# Mutating a minibinder against a DUF2507 protein

The target was a DUF2507 domain-containing protein from Alkalibacterium, or possibly one domain of it. Its binding site was largely helical, with leucines and isoleucines bordered by charged side chains.

Target sequence: MTDESNQDVLFDGLALIRDTLLPNLLKEDQSAILYWAGKELARDFAFSDFQELAQAVKRLSFGTIELKEHKKTAYRIHLTGAAIESRLKRNQKADFSLEAGFLAEAIQQLSGYYSEGSWQTSTSQQHVDIRIESDPKEKITEQTY

Starting binder, 63 residues: SSLNLSREKRKELRGKIIWLRGFLKEQKEAALRQAKSEEDRKEIIKDYNIAIRLVERAIKVLA

This is the structural model for those sequences.
């Protein structure tokens, strides 16, 4: 019993960082900093398709993503999972800018066009809606390796 | 980065996040010293490494 409780406490440590420590340290600047940090984190990866992106999101413990709609330059993605539901239940002000920035950069890699993201909690508070918009007039310059 | 923050604000926030990184590294080591199974050790390493990676990217953004 105690070992499983200790593992739950350690898992809750990520929520403590995301929902208490970072907001208290960064205050009004949290959303912008985490959005750009999410983009930086995504640059550690080279995604070939959405499936690889979904696998990385799970490995980073962000949750599960599903592409709900892709119309030209607009992507609608659902972020779900036990951690998402738990954070939303415990903290109505939970911030998902990190995940939005991560997905914006990932979609930029996949689409080849400058992309930006935003997020909104669902009415049911069971998932986060992440919307990525690509700019068809801003093609990303090929990266030299 | 395109953060609209003054140099002084960037330095202040970066210092706070650098402190947090140090705190997390120390907490990781303390947790590993108290771990009682290999399964506990694996979970501790995974959770703290994810947290530290996030914090390191925030530091980079504020550089």
């Amino acid at each position: 019993m105690t070992d499983e409780s200790n593992q739950d406490v350690l898992f809750d440590g990520l929520a403590l960082i995301r929902d208490t420590l970072l907001p208290n340290l960064l205050k009004e600047d949290q959303s912008a900093i985490l959005y750009w940090a999410g983009k930086e984190l995504a640059r550690d990866f080279a995604f070939s398709d959405f499936q690889e992106l979904a696998q990385a999101v799970k490995r980073l413990s962000f949750g599960t993503i599903e592409l709900k709609e892709h119309k030209k330059t607009a992507y609608r993605i659902h972020l779900t999972g036990a951690a998402i539901e738990s954070r939303l239940k415990r903290n109505q002000k939970a911030d998902f800018s990190l995940e939005a920035g991560f997905l914006a950069e990932a979609i930029q890699q996949l689409s080849g066009y400058y992309s930006e993201g935003s997020w909104q909690t669902s009415t049911s508070q069971q998932h986060v809606d992440i919307r990525i918009e690509s700019d068809p007039k801003e093609k990303i310059t090929e990266q030299t390796y | 980065s395109s953060l609209n923050l003054s140099r002084e604000k960037r330095k202040e926030l970066r210092g706070k996040i650098i402190w947090l990184r140090g705190f997390l590294k120390e907490q990781k080591e303390a947790a590993l010293r108290q771990a009682k199974s290999e399964e506990d050790r694996k979970e501790i390493i995974k959770d703290y490494n994810i947290a530290i990676r996030l914090v390191e990217r925030a530091i980079k953004v504020l550089a």

The binder met the site with an N-terminal loop and two helices. A script chose the mutations, and each mutant was compared with the parent, meaning the best design up to that point. All structures and outcomes here are model predictions, untested by experiment.

## 1. p.Lys16Ile

Computationally, the binder carrying p.Lys16Ile bound far less favorably than the parent. Lys16, in binder helix 1, had rested against target Leu25 and hydrogen-bonded to its backbone. The mutant could not be placed reliably on the target. Isoleucine is shorter and has no side-chain hydrogen-bond donor, so the loss of that anchor was a plausible cause.

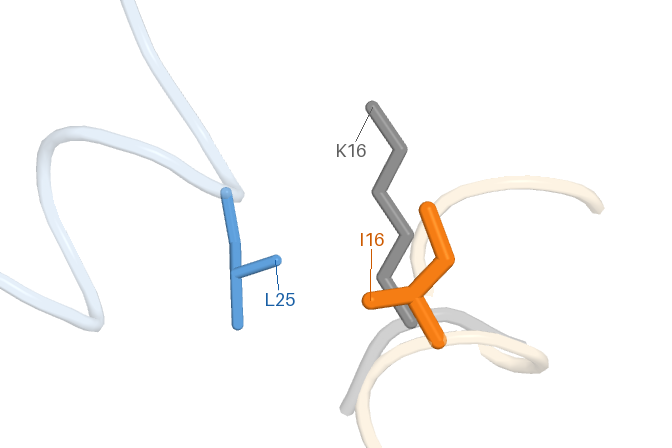
p.Lys16Ile overlaid on the parent's pose near target Leu25, with the old side chain gray, the new one orange and target residues blue. Each close-up shows one of several predicted models, with close polar atoms joined by dashes; the text goes by what most predictions agree on, which may be fewer bonds.

## 2. p.Asp40Glu

Predicted binding by the p.Asp40Glu mutant resembled that of the parent. In binder helix 2, Asp40 had hydrogen-bonded to target Gln7, whereas the longer glutamate bonded to target Asn6. Trading one amide partner for another apparently gained nothing, and Asp40 stayed.

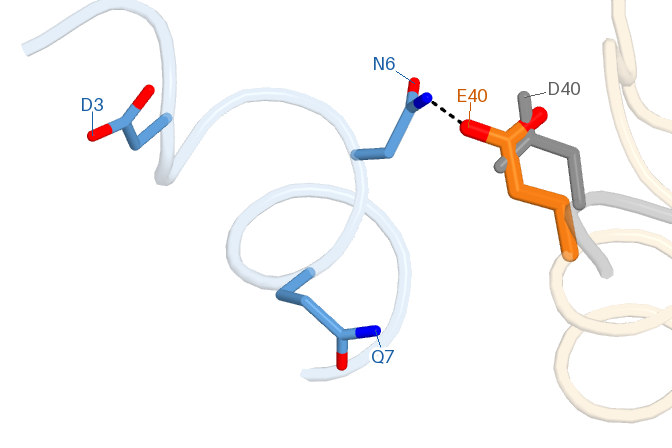
p.Asp40Glu beside target Asp3, Asn6 and Gln7.

## 3. p.Lys9Phe

When p.Lys9Phe was modeled, the complex was greatly destabilized. Lys9, in binder helix 1, had formed salt bridges with target Glu28 and Asp29. No dependable binding arrangement emerged for the mutant, probably because an uncharged ring could not pair with this acidic patch.

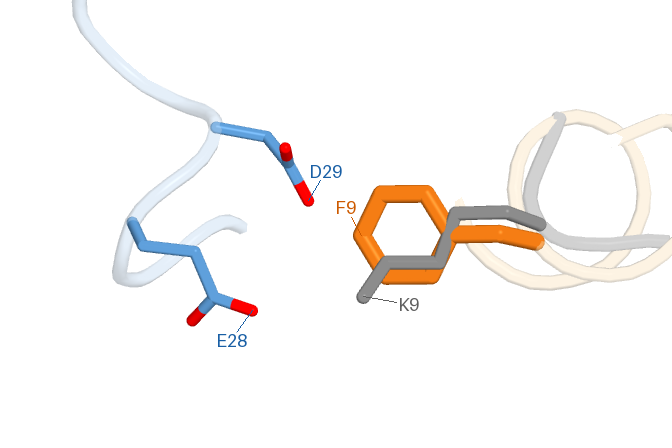
p.Lys9Phe overlaid on the parent's pose near target Glu28 and Asp29.

## 4. p.Lys60Leu

Against the parent, the p.Lys60Leu mutant tied on predicted affinity. Lys60, near the end of binder helix 2, had both leaned on target Glu40 and formed a salt bridge with it. Leucine kept only the packing, and binder Val61 lost contact with the same glutamate. This salt bridge therefore seemed dispensable, although the parent was retained.

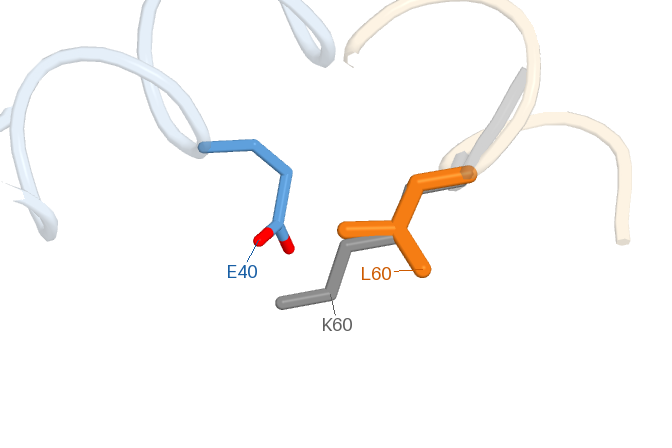
p.Lys60Leu next to target Glu40.

## 5. p.Ile17Tyr

Computationally, the binder carrying p.Ile17Tyr bound much less favorably than the parent. Ile17, in binder helix 1, had made a hydrophobic contact with target Leu26. The mutant's position on the target was uncertain. A bulky ring with a polar tip may have been hard to fit where a compact aliphatic side chain had sat.

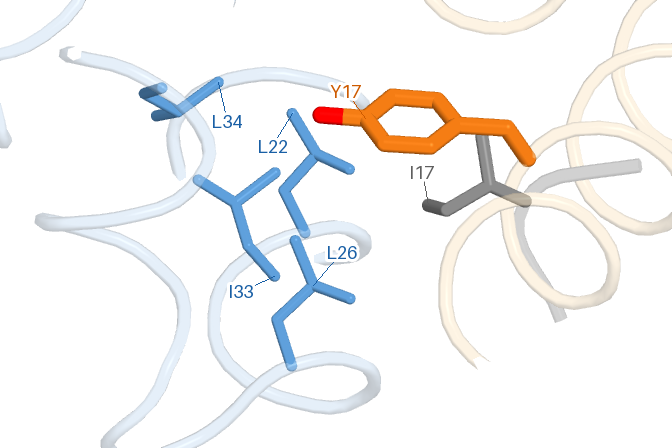
p.Ile17Tyr with target Leu22, Leu26, Ile33 and Leu34.

## 6. p.Asp47Lys and p.Arg57Tyr

Predicted binding by the mutant with p.Asp47Lys and p.Arg57Tyr trailed far behind that of the parent. In binder helix 2, Asp47 had only grazed target Leu10, Phe11 and Leu14, while lysine settled against Leu10. Tyr57 kept the arginine's contacts with target Ala37, Glu40 and Leu41, but replaced its salt bridge to Asp44 with packing and a hydrogen bond. Binder Ile50 also lost target Leu60. Either the weaker pairing at 57 or the charge reversal at 47 could have been responsible.

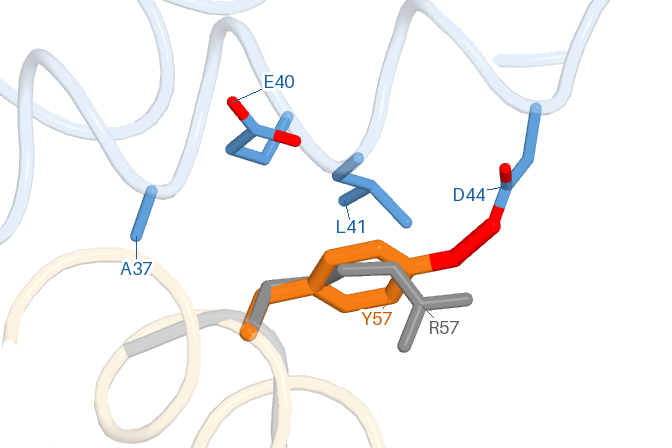
p.Arg57Tyr with target Ala37, Glu40, Leu41 and Asp44.

## 7. p.Ile44Leu

When p.Ile44Leu was modeled, the stability of the complex was essentially unaffected. Ile44, in binder helix 2, had touched target Leu10, and leucine touched target Phe11 instead. The two hydrophobic contacts appeared interchangeable, and Ile44 remained.

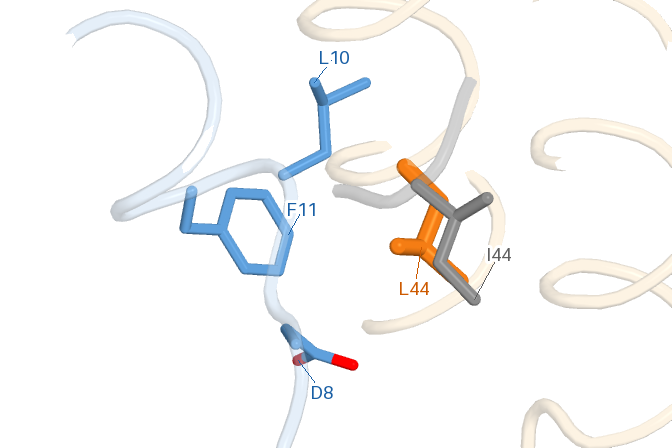
p.Ile44Leu near target Asp8, Leu10 and Phe11.

## 8. p.Tyr48Glu and p.Ala51Gln

Against the parent, the mutant with p.Tyr48Glu and p.Ala51Gln lost heavily on predicted affinity. In binder helix 2, Tyr48 had brushed target Leu10, whereas glutamate made no lasting contact. Ala51 had lain just within reach of target Leu14 and Ile17, and glutamine pressed against the latter. These small changes did not explain so large a loss, though both mutations brought more polar groups near a hydrophobic surface.

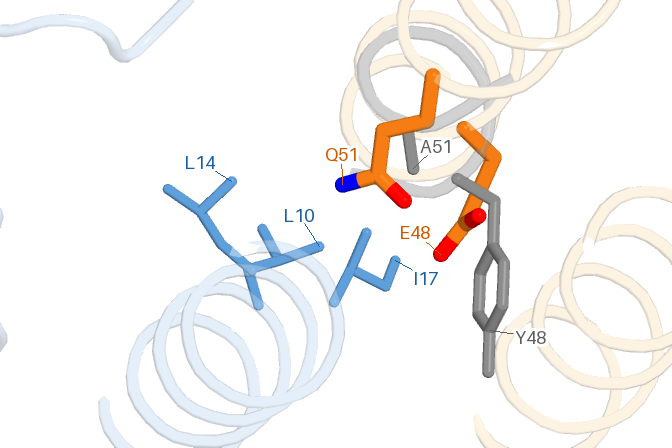
p.Tyr48Glu and p.Ala51Gln with target Leu10, Leu14 and Ile17.

## 9. p.Leu13Tyr

Computationally, the binder carrying p.Leu13Tyr bound favorably compared with the parent. Leu13, in binder helix 1, had rested on target Leu26 and Asp29. Tyrosine kept those contacts, reached target Leu25 and Ile33, and hydrogen-bonded to Asp29 and the Leu26 backbone. A ring tipped with a hydroxyl seemed well matched to this boundary between hydrophobic and polar surface. Although binder Ile50 lost contact with target Leu14, this mutant became the parent.

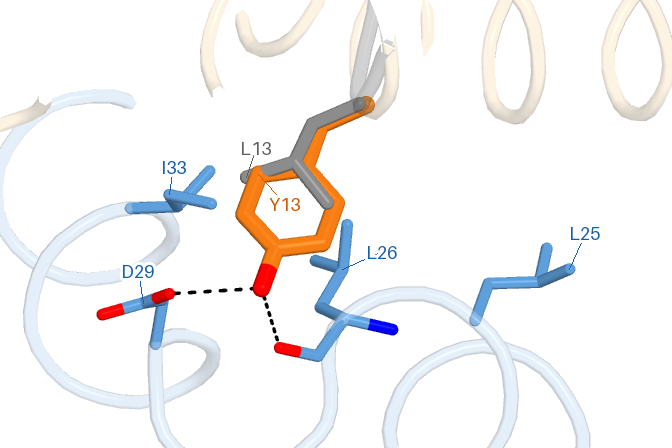
p.Leu13Tyr with target Leu25, Leu26, Asp29 and Ile33.

## 10. p.Leu3Ile and p.Leu62Gln

Predicted binding by the mutant with p.Leu3Ile and p.Leu62Gln fell far short of the parent's. Leu3, in the binder's loop, had covered target Ala32, Ile33 and Trp36, while Leu62, at the end of helix 2, also met Ile33. The mutant had no trustworthy placement. Altered branching at 3, a polar amide at 62, or both may have spoiled the hydrophobic cover around target Ile33.

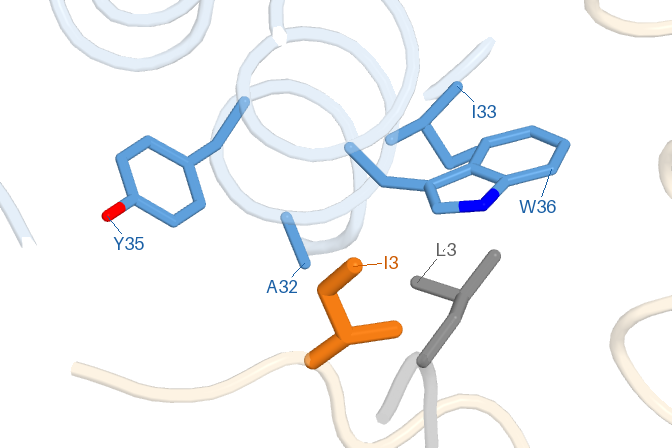
p.Leu3Ile near target Ala32, Ile33, Tyr35 and Trp36.

## 11. p.Leu3Phe

When p.Leu3Phe was modeled, the complex was destabilized. Phenylalanine in the binder's loop met the same target residues as leucine had: Ala32, Ile33 and Trp36. The contacts thus left the loss unexplained, though leucine's shape may simply have fitted this patch better.

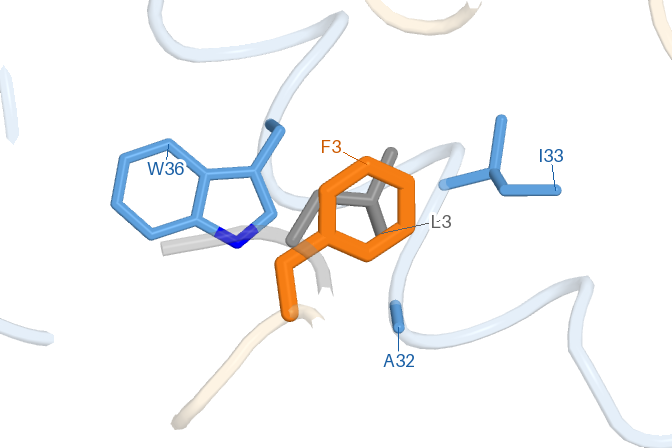
p.Leu3Phe against target Ala32, Ile33 and Trp36.

## 12. p.Glu43Met and p.Ala58Gln

Against the parent, the mutant with p.Glu43Met and p.Ala58Gln lost on predicted affinity. In binder helix 2, Met43 touched target Leu10 just as glutamate had. Ala58 had only skimmed target Ala37, whereas glutamine extended to target Leu22, Ile33 and Leu34. Binder Arg53 lost target Phe45. Burying an amide among hydrophobic side chains may have cost more than the added packing returned, but the mutations were not tested separately.

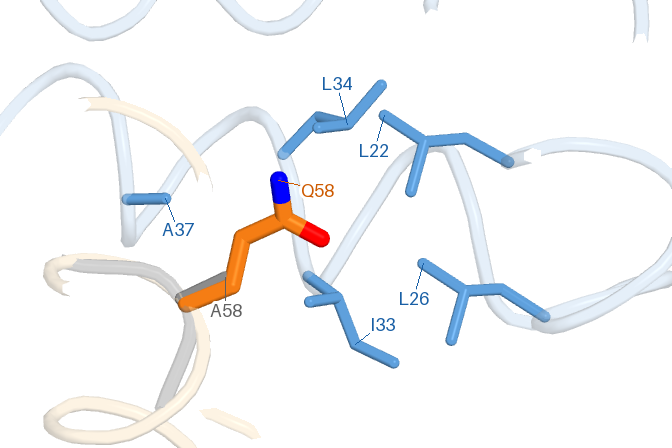
p.Ala58Gln with target Leu22, Leu26, Ile33, Leu34 and Ala37.

## 13. p.Leu5Asp and p.Leu54Met

Computationally, the binder carrying p.Leu5Asp and p.Leu54Met bound far less favorably than the parent. Leu5, in the binder's loop, had lain against target Asp29 and Ile33, and Leu54, in helix 2, against target Leu98. No reliable complex was obtained. Aspartate at 5 would have removed hydrophobic cover and could have repelled target Asp29, though the milder change to methionine might also have contributed.

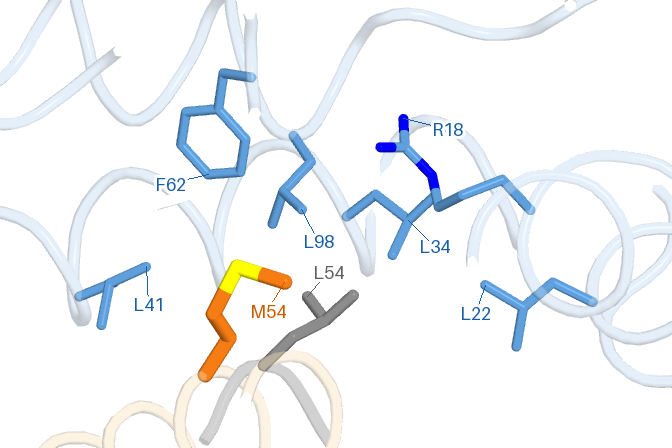
p.Leu54Met with target Arg18, Leu22, Leu34, Leu41, Phe62 and Leu98.

## 14. p.Leu5Asn and p.Lys9His

Predicted binding by the mutant with p.Leu5Asn and p.Lys9His lagged far behind that of the parent, and its binding mode was unresolved. Asparagine put a polar group where binder Leu5 had covered target Asp29 and Ile33. Histidine, shorter than lysine and mostly neutral, was unlikely to sustain the salt bridges to target Glu28 and Asp29. The result agreed with the earlier losses involving these positions without isolating either.

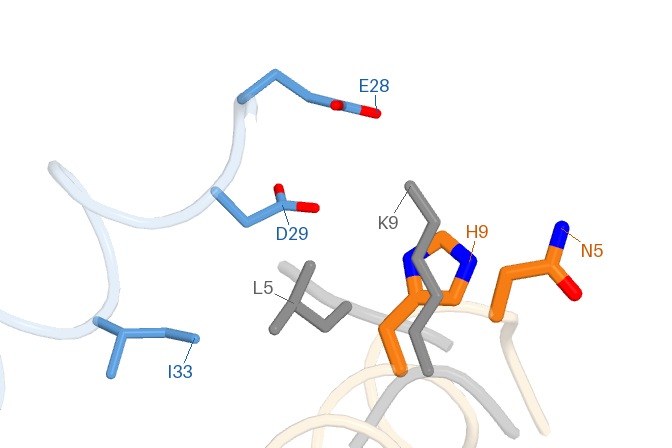
p.Leu5Asn and p.Lys9His near target Glu28, Asp29 and Ile33.

## 15. p.Leu54Asn

When p.Leu54Asn was modeled, the complex was strongly destabilized. Asparagine in binder helix 2 still touched target Leu98, but binder Tyr13 lost target Leu25 and binder Arg53 lost target Phe45. A polar amide probably suited this hydrophobic spot poorly, and asparagine's low helix propensity may have added to the cost.

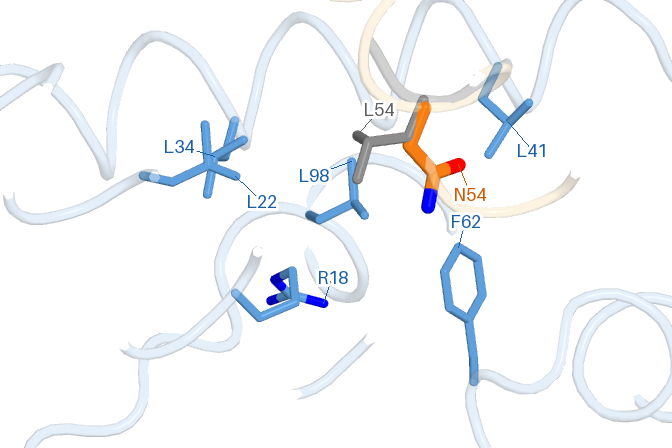
p.Leu54Asn with target Arg18, Leu22, Leu34, Leu41, Phe62 and Leu98.

## 16. p.Glu12Arg and p.Ala58Gly

Against the parent, the mutant with p.Glu12Arg and p.Ala58Gly lost on predicted affinity. Neither glutamate nor arginine at 12, in binder helix 1, engaged the target consistently, and Gly58 only grazed target Ala37, as alanine had. The contacts offered no explanation. Glycine may have loosened helix 2, or the charge reversal may have disturbed the binder itself.

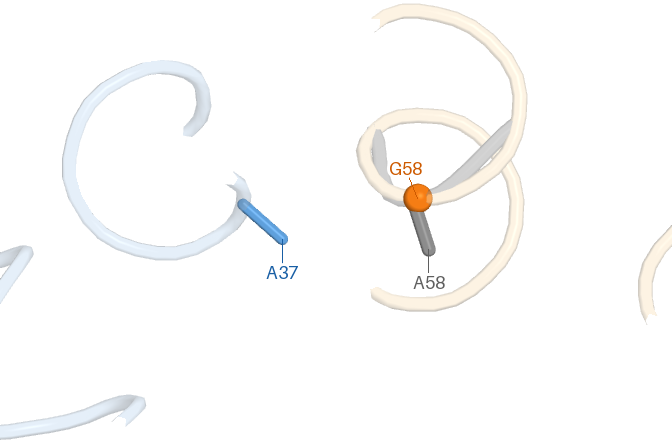
p.Ala58Gly beside target Ala37.

## 17. p.Arg57Lys and p.Ala58Met

Computationally, the binder carrying p.Arg57Lys and p.Ala58Met bound favorably compared with the parent. In binder helix 2, Lys57 kept the arginine's salt bridge to target Asp44 and its contacts with Glu40 and Leu41, and added Ala37. Met58 reached target Leu22, Ile33 and Leu34, as glutamine had, but with a nonpolar side chain. That plausibly helped, although neither mutation was tested alone.

Binder Tyr13 lost target Leu25, and binder Leu20 lost target Leu22 and Leu25. Both mutations were carried forward into the new parent.

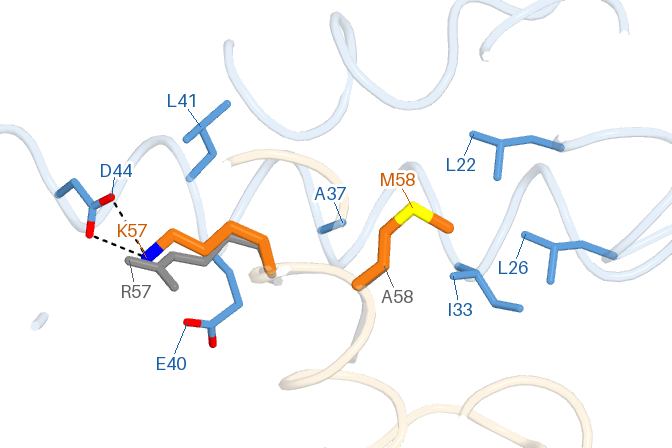
p.Arg57Lys and p.Ala58Met with target Leu22, Leu26, Ile33, Ala37, Glu40, Leu41 and Asp44.

## 18. p.Ile44Val

Predicted binding by the p.Ile44Val mutant resembled that of the parent. In this background, binder Ile44 had no persistent contact with the target, and valine made none either. Shortening the side chain apparently mattered little, and the parent was kept.

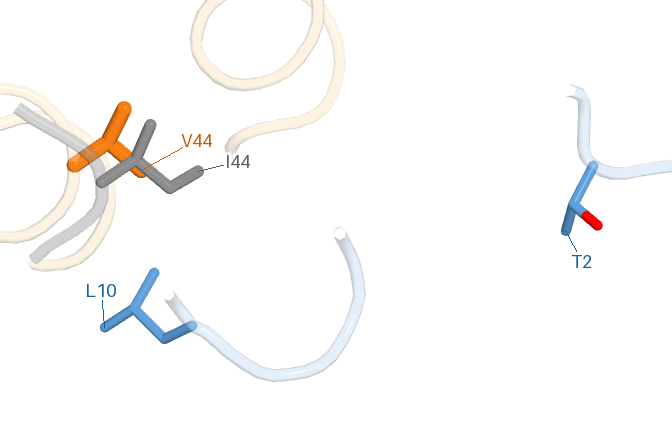
p.Ile44Val near target Thr2 and Leu10.

## The final design

The best design carried p.Leu13Tyr, p.Arg57Lys and p.Ala58Met. It was predicted to bind far better than the starting binder, and its interface was modeled with confidence.

Final sequence: SSLNLSREKRKEYRGKIIWLRGFLKEQKEAALRQAKSEEDRKEIIKDYNIAIRLVEKMIKVLA

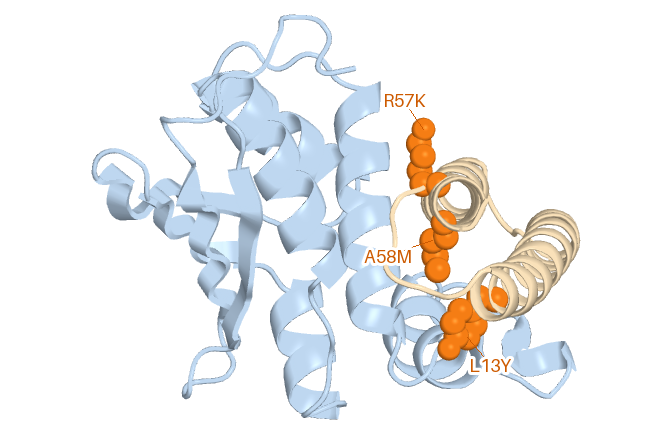
The final complex, with the target pale blue, the binder pale orange and the side chains that differ from the start as orange spheres.

## What this target wants from a binder

The predictions favored aliphatic side chains over the target's hydrophobic surface. Binder Leu3, Leu5, Met58 and Leu62 gathered around target Ile33, while binder Ile17 met target Leu26 and binder Leu54 met target Leu98. The evidence for positions 5, 58 and 62 came only from paired mutations.

At the polar margins, the models favored Lys9 facing target Glu28 and Asp29, Lys16 bonding to the target Leu25 backbone, and a positive residue at 57 facing target Asp44. Tyrosine at 13, combining packing with hydrogen bonds, gave the only predicted gain traceable to a single mutation. Binder positions 40, 44 and 60 tolerated the substitutions tried.

The predictions argued against aromatic rings at binder positions 3, 9 and 17, against removing the amine at 9 or 16, and against a polar residue at 54. More tentatively, they disfavored polar residues at 5, 58 and 62, and glycine at 58.